A nanobody against a putative pterin-4-alpha-carbinolamine dehydratase

A phenylalanine sits on a helix of this Chlorobiales protein, a putative pterin-4-alpha-carbinolamine dehydratase, with a methionine and a leucine beside it and a glutamate one turn along.

Target sequence: MKTPLLSDSEIQQQLASLNGWTINGTVLEKKFSFVYKQGEPSPFMRGLFLVERIASLAEAADHHPDITLTYPAVTVQLTTHDSGGLTEKDFALAKRIDLIG

Starting nanobody: QVQLQESGGGLVQAGGSLRLSCAASGSISRMLTMGWYRQAPGKLRELVAAIGFLGLTLYADSVKGRFTISRDNAKNTVYLQMNSLKAEDTAVYYCNAHEVRGDTDVDYWGQGTQVTVSS

Here is the predicted structure of the unmutated complex.
Amino acid sequence: MKTPLLSDSEIQQQLASLNGWTINGTVLEKKFSFVYKQGEPSPFMRGLFLVERIASLAEAADHHPDITLTYPAVTVQLTTHDSGGLTEKDFALAKRIDLIG
Amino acid sequence: QVQLQESGGGLVQAGGSLRLSCAASGSISRMLTMGWYRQAPGKLRELVAAIGFLGLTLYADSVKGRFTISRDNAKNTVYLQMNSLKAEDTAVYYCNAHEVRGDTDVDYWGQGTQVTVSS
């Protein structure tokens, strides 16, 4: 059974409780940016460590975002493909990602 | 907050081995990366090794093949096994824990432990 789509009003309510997430069509998205700091791992490697942690949260939730790693950034994109849009699964995982744990 | 306690430093002859430990306590569920940095007198602090929550590792070129970082998530402890030590490895070694909170980073540092390699 497919997870029900959220209504526009439900989406706006859920979005208000998140930090730095935006809606782009049927996708819930956040970009994490890294700048070079002397003596620390490169932006790319710090991003990779973040991807490692997000992947762990996604696996535990059995709901997986598209994740894009570039030199200065990690972009996380959530949607529920089987339902064709945003569901409670997308927002639940986004909330966990905001807490990083 | 997070508190880090290092141990295992000391004096060792060149070619010898030491194992550093760093125990983390406090609000540790959000730790992204743990690692070891070192600082010799008159030099900038430099990365030695880092390890992610799932075991992804990164090493400085100068220690690759000689040092091994590991972590025990059950004990919230990170280790640095240092083999084939050289005089150039002499430094204060600092444990680090790194969190990412949305678009901001937070670093926690230990007090440091002295490693001295004699020839």

That phenylalanine is the target's F49, touched at the start by the binder's T33, A50, L56 and L58. Numbering runs sequentially along each chain, not by an antibody scheme. Structures and binding effects alike are computed predictions, not measurements. Each variant carries replacements in the binder and is compared with its parent, the best design so far.

What do R30G, T33S and G52Y do together? In CDR1, R30 has no lasting contact and T33 rests on the target's F49, while G52 in CDR2 grazes target F49 and E52. The variant is a poorer predicted binder and cannot be placed reliably. Tyrosine may not fit where glycine sat, but any of the three could be responsible.

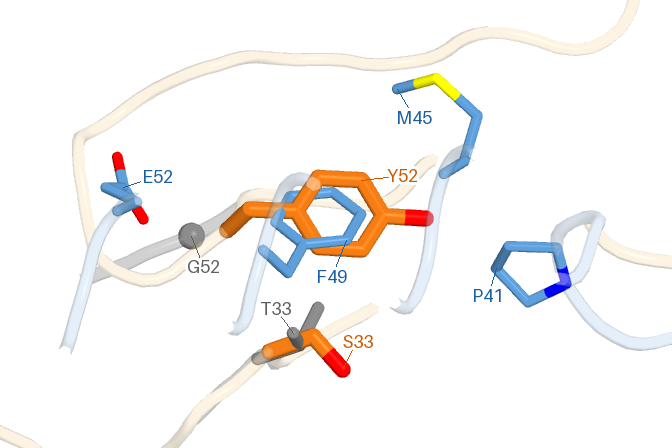
G52Y and T33S overlaid on the parent's pose near target F49 and E52, with old side chains gray, new ones orange and target residues blue. Here and below, any dashes link polar atoms that lie close in one sampled model; the description keeps to bonds found in a majority of the models.

What about G52S alone, at the glycine next to target F49 and E52? It is expected to reduce affinity, and no dependable pose emerges. The spot may have little room for a side chain, especially a polar one.

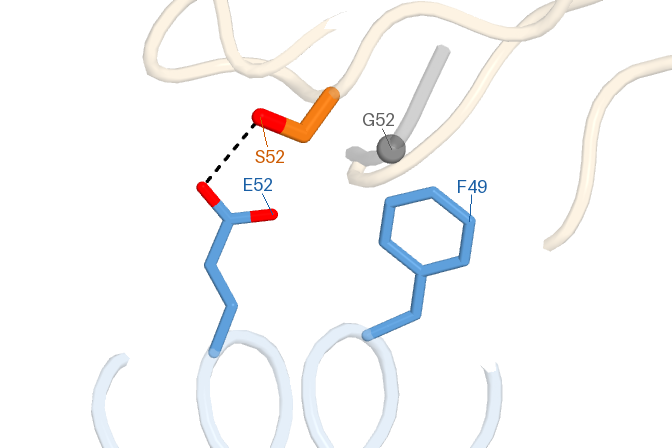
G52S beside target F49 and E52.

How do F53M and L58I fare in CDR2? F53 hydrogen-bonds through its backbone to the target's E52, and L58 lies against target P41, M45 and F49. The modelled interaction gets much stronger, and this variant becomes the parent. M53 keeps the backbone bond, while I58 adds target R46 to the leucine's contacts. Isoleucine branches nearer the backbone and may fit this patch more closely, though this pair cannot apportion the credit.

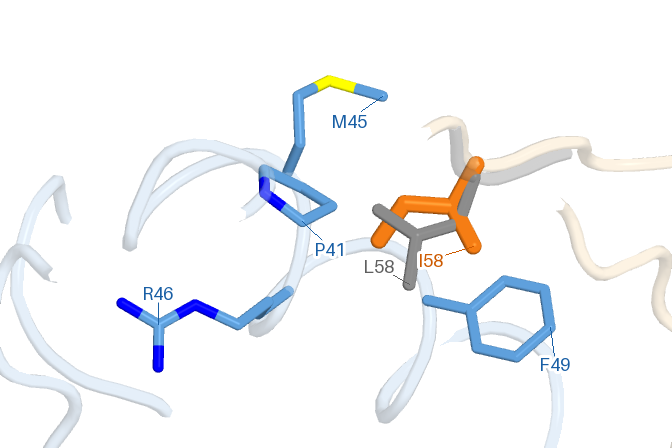
L58I with target P41, M45, R46 and F49, the old binder overlaid on the new pose.

What follows from L54F? L54 leans on the target's E52 and also binds it through a backbone hydrogen bond. The replacement is expected to hurt. The ring keeps both interactions and reaches target A55 and S56 as well, so the contacts do not explain the loss.

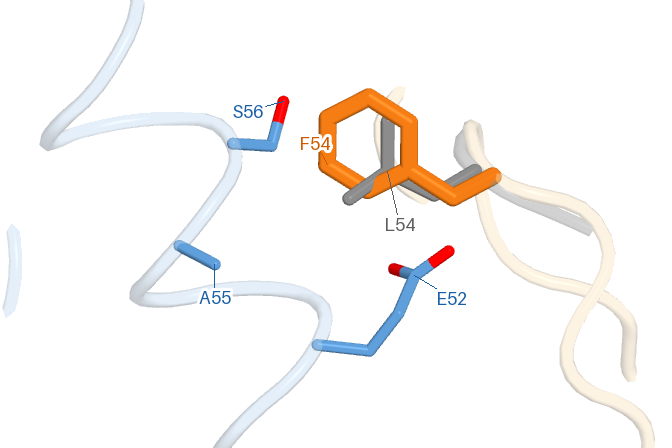
L54F with target E52, A55 and S56.

What happens with G52L, H98I and T104I? G52 skims target F49 and E52, and in CDR3, H98 meets the target's I100 while T104 brushes its L99. By the model, the variant is far less likely to bind. Its placement is uncertain. Crowding at binder position 52 is plausible, but the CDR3 changes may contribute.

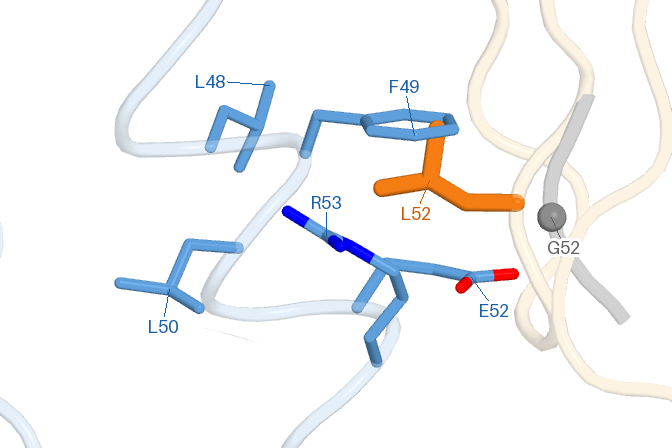
G52L near target F49, E52 and R53, overlaid on the parent's pose.

What does I58L do by itself? I58 covers target P41, M45, R46 and F49. With leucine restored, the modelled interaction gets much weaker. Contact with R46 disappears and the pose shifts: binder L47 reaches target P41, but binder D61 loses its contact and backbone bond with target G39. The two side chains are isomers, so shape probably matters here, and isoleucine likely drove the earlier gain.

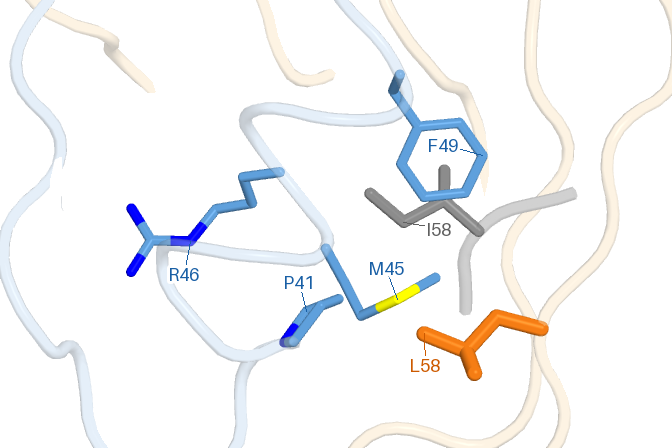
I58L with target P41, M45, R46 and F49.

How does L32F affect CDR1? In the parent, L32 nestles against the target's L57 and I100. The replacement is expected to reduce affinity sharply. The binder adopts a different pose, where F32 has no stable partner. A rigid ring may be too bulky for the space that leucine fills.

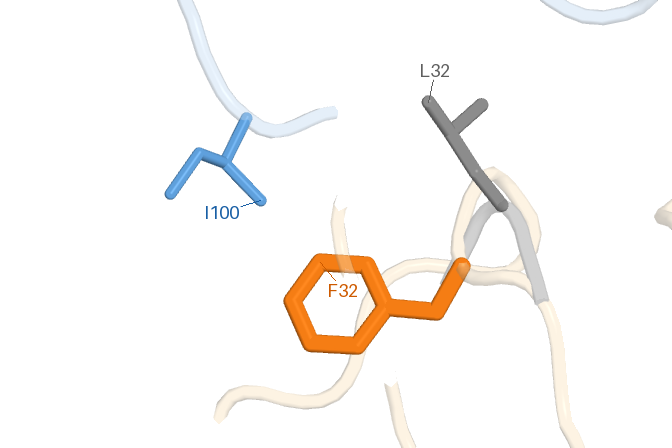
L32F near target I100, the old binder overlaid on the new pose.

And L32P with G52A and Y59R? L32 touches target L57 and I100, G52 is at the fringe of target F49 and E52, and Y59 just reaches target P41. The result is a poorer predicted binder. P32 meets target R53 instead, A52 presses on F49 and E52, and R59 stays marginal. Among other shifts, binder I58 loses target M45, and a backbone bond to target E52 passes from binder G55 to L56. Lost hydrophobic contact may be the cost, though no replacement is isolated.

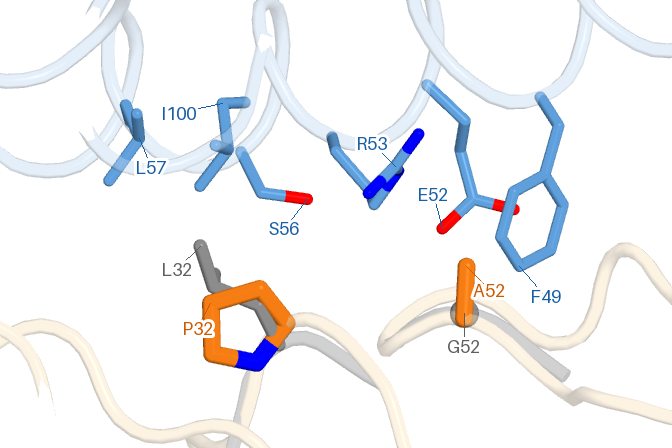
L32P and G52A with target F49, E52, R53, L57 and I100.

What comes of M53F, I58L and V106I? M53 makes a backbone bond to target E52, I58 spans the patch around target M45, and V106 has no regular partner. The combination is expected to hurt. F53 only brushes target E52 and S56, L58 lacks target R46, and I106 stays clear, although binder L47 and L56 gain contacts. Leucine at 58 is the likeliest cause, given its showing alone.

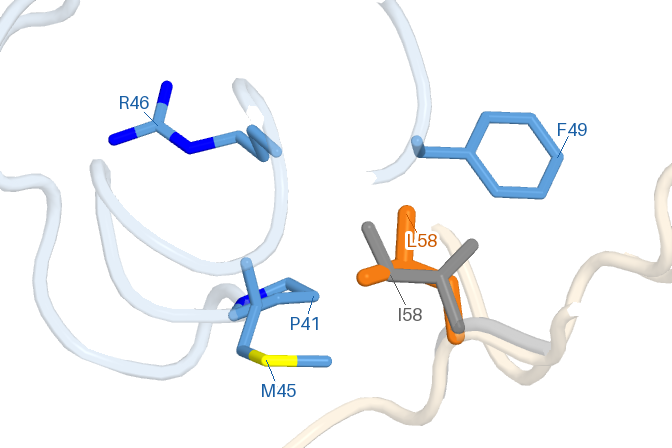
I58L beside target P41, M45, R46 and F49.

What if M53L is paired with L56H? M53 holds target E52 by its backbone, and L56 lies across target L48, F49 and E52. This makes a much poorer predicted binder, with no trustworthy pose. Polar histidine may suit that greasy surface badly, though M53L could share the blame.

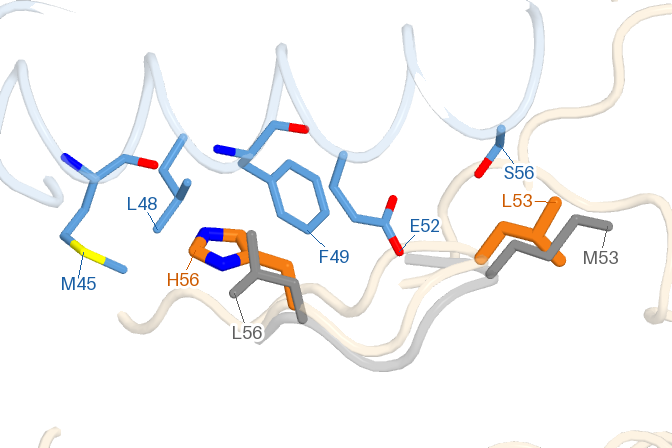
L56H and M53L near target L48, F49, E52 and S56, overlaid on the parent's pose.

What does L54W make of the leucine that rests on and hydrogen-bonds to target E52? The modelled interaction gets weaker. Tryptophan keeps those contacts and extends to target A55, S56 and E59, but binder G55 loses its backbone bond to E52. As with phenylalanine, covering more surface is not enough in this parent, perhaps because a ring strains the turn.

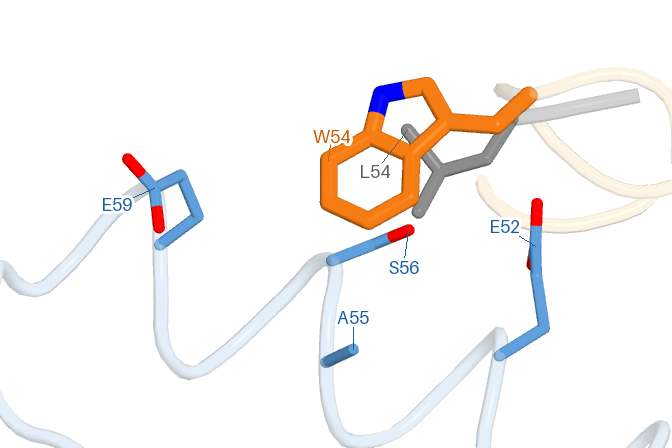
L54W with target E52, A55, S56 and E59.

How do T33S, M53F and L54F behave as a set? T33 touches target F49, M53 and L54 both make backbone bonds to target E52, and L54 also leans on it. The set is expected to enhance affinity and becomes the parent. The old contacts persist, both rings meet target S56, and F54 reaches target A55. Binder R30 now hydrogen-bonds to S56 and touches target A60, while binder L47 meets target P41. Since L54F alone was unfavorable, its effect seems to depend on its neighbors.

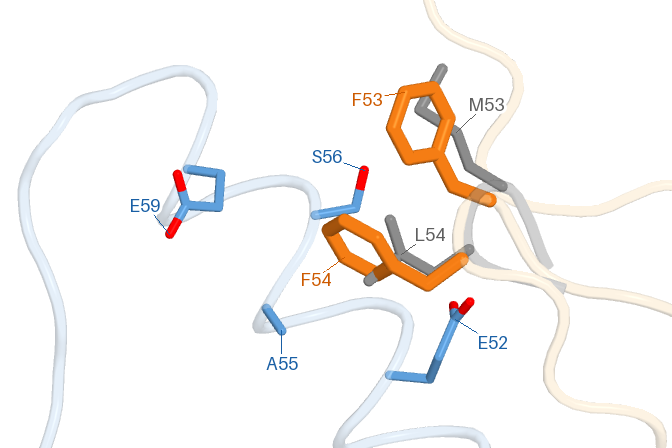
L54F and M53F with target E52, A55, S56 and E59.

What is the effect of G52Y with L56G? G52 lightly contacts target F49 and E52, and L56 covers both along with target L48. The modelled interaction gets far weaker, and the binder has no settled position. The pair probably adds bulk where space is short and strips it from a hydrophobic contact.

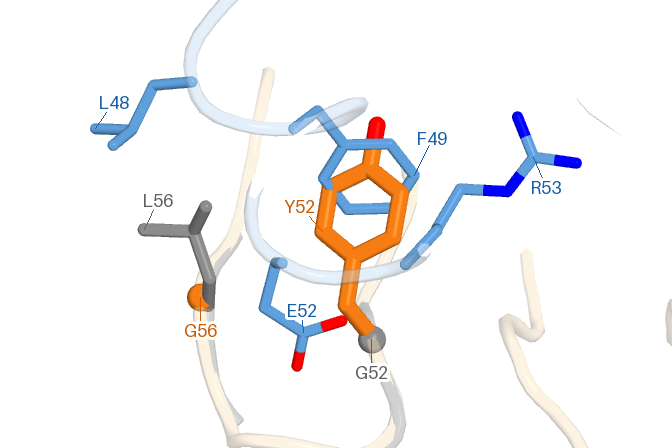
G52Y and L56G near target L48, F49 and E52, overlaid on the parent's pose.

Where do R30Y and V100T lead? R30 hydrogen-bonds to target S56 and touches target A60, while the binder's V100 sits against target L57. They are expected to hurt considerably. Y30 touches S56 without the bond, and T100 keeps L57 and bonds to target R96. Binder F53, G55 and D103 each lose an interaction. The new bond apparently cannot offset these losses, whichever replacement causes them.

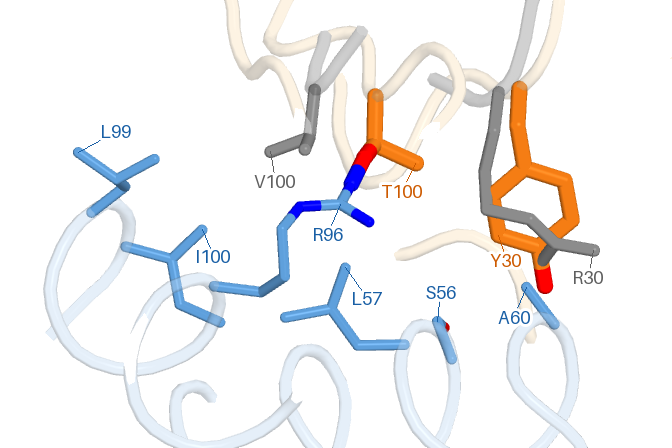
V100T and R30Y with target S56, L57, A60 and R96.

What about I51V and D103G? I51 is only just in reach of target F49, while D103 lies against target K95 and forms a salt bridge with target R96. The variant is much less likely to bind, by the model, and its pose is unresolved. Removing the acid from a basic patch is a plausible cause, though I51V may also disturb CDR2.

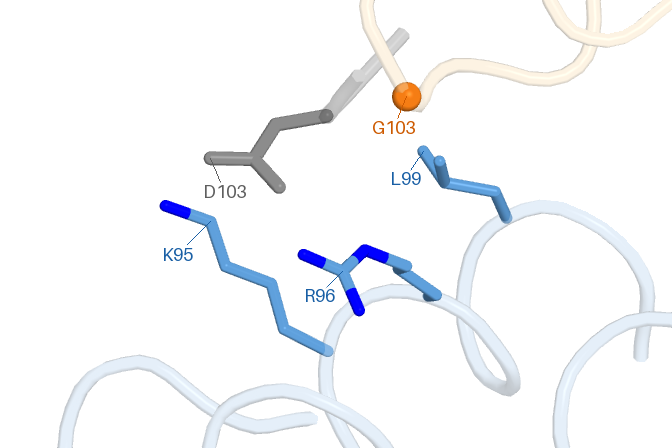
D103G near target K95, R96 and L99, overlaid on the parent's pose.

Does V106Y matter, at a CDR3 position with no consistent target contact? It gives a better predicted binder and is carried forward. Y106 also stays off the target, and binder H98 loses a hydrogen bond to target R53, so the contacts leave the gain unexplained. Tyrosine might support the loop's shape.

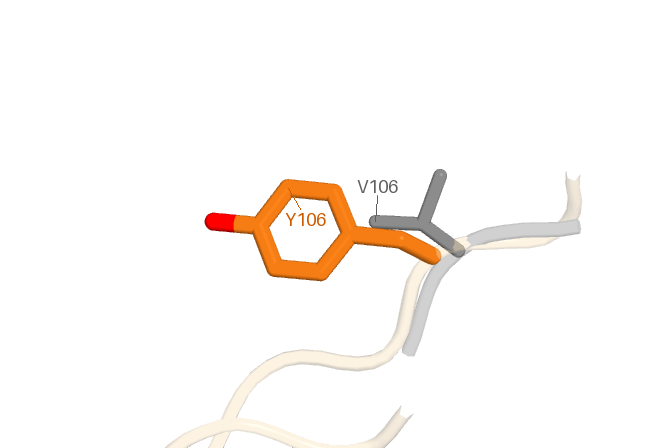
V106Y, with no target residue close enough to draw.

How do L56F and G102L turn out? L56 spans target L48, F49 and E52, and G102 makes a backbone bond to target R96. Together they are expected to reduce affinity greatly. F56 retains only E52, and L102 scarcely reaches R96. Binder G55 loses its bond to E52, and binder D103 its salt bridge to target K95. Extra bulk may unseat either loop or both.

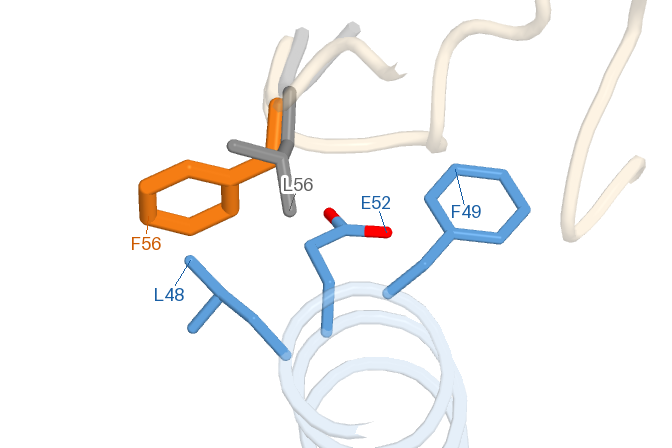
L56F with target L48, F49 and E52.

What does T57F do, where the binder's threonine only grazes target M45? The modelled interaction gets much weaker. F57 grazes M45 just the same, so the contacts offer no explanation. An effect on the shape of CDR2 is possible.

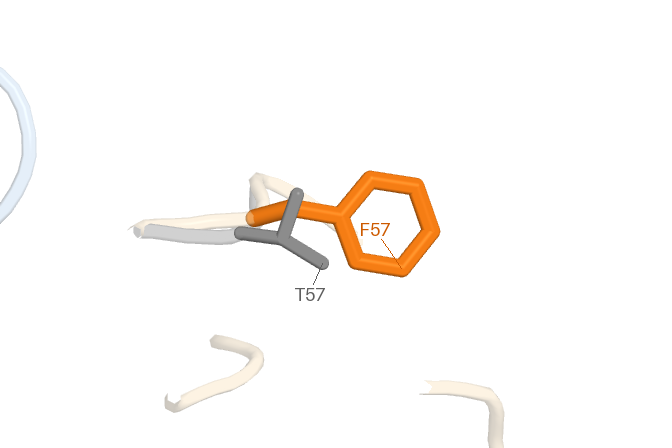
T57F, with no target residue near enough to draw.

What results from S33L, L56A and D103R? S33 touches target F49, L56 covers target L48, F49 and E52, and D103 forms salt bridges with target K95 and R96. The variant is a far poorer predicted binder that cannot be positioned with confidence. Crowding at F49, lost hydrophobic cover and charge repulsion could each contribute.

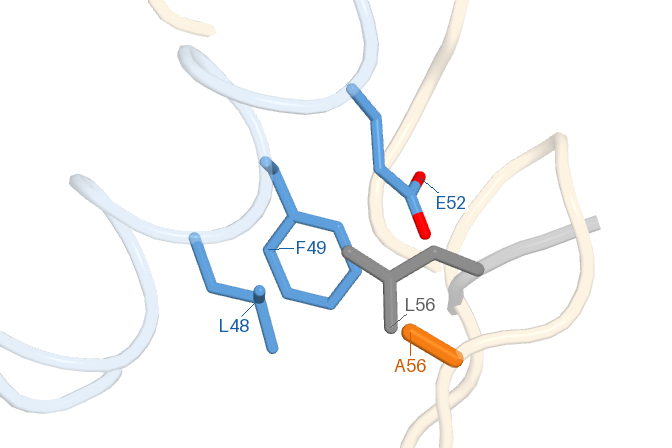
L56A with target L48, F49 and E52.

The best design overall is the variant that introduced V106Y. It differs from the start by T33S, L54F, L58I and V106Y, and is a far better predicted binder with a confidently modelled interface.

Final sequence: QVQLQESGGGLVQAGGSLRLSCAASGSISRMLSMGWYRQAPGKLRELVAAIGFFGLTIYADSVKGRFTISRDNAKNTVYLQMNSLKAEDTAVYYCNAHEVRGDTDYDYWGQGTQVTVSS

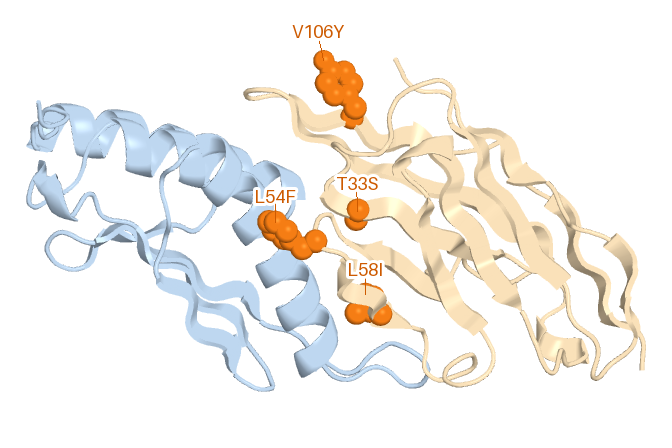
The final complex, with the target pale blue, the binder pale orange and side chains that differ from the start as orange spheres.

The predictions favor a close hydrophobic fit around the target's F49, made by the binder's small S33 and A50 and aliphatic L56 and I58. The clearest preferences are isoleucine over leucine at binder position 58, against target P41, M45 and F49, and leucine over phenylalanine at 32, by target L57. The backbone of binder residues 53 to 55 holds target E52, with phenylalanines at 53 and 54 favored only as a set with S33. In CDR3, the favored design sets V100 against target L57 and L99, G102 by target R96 and acidic D103 against target K95 and R96, with tyrosine at 106 helping from outside the interface.

The predictions argue against enlarging binder G52, putting phenylalanine at 57 or adding a lone aromatic at 54. Replacing binder L56, R30 or D103 also looks unfavorable, although those changes always came with others. Extra contacts alone do not make a better predicted binder on this target.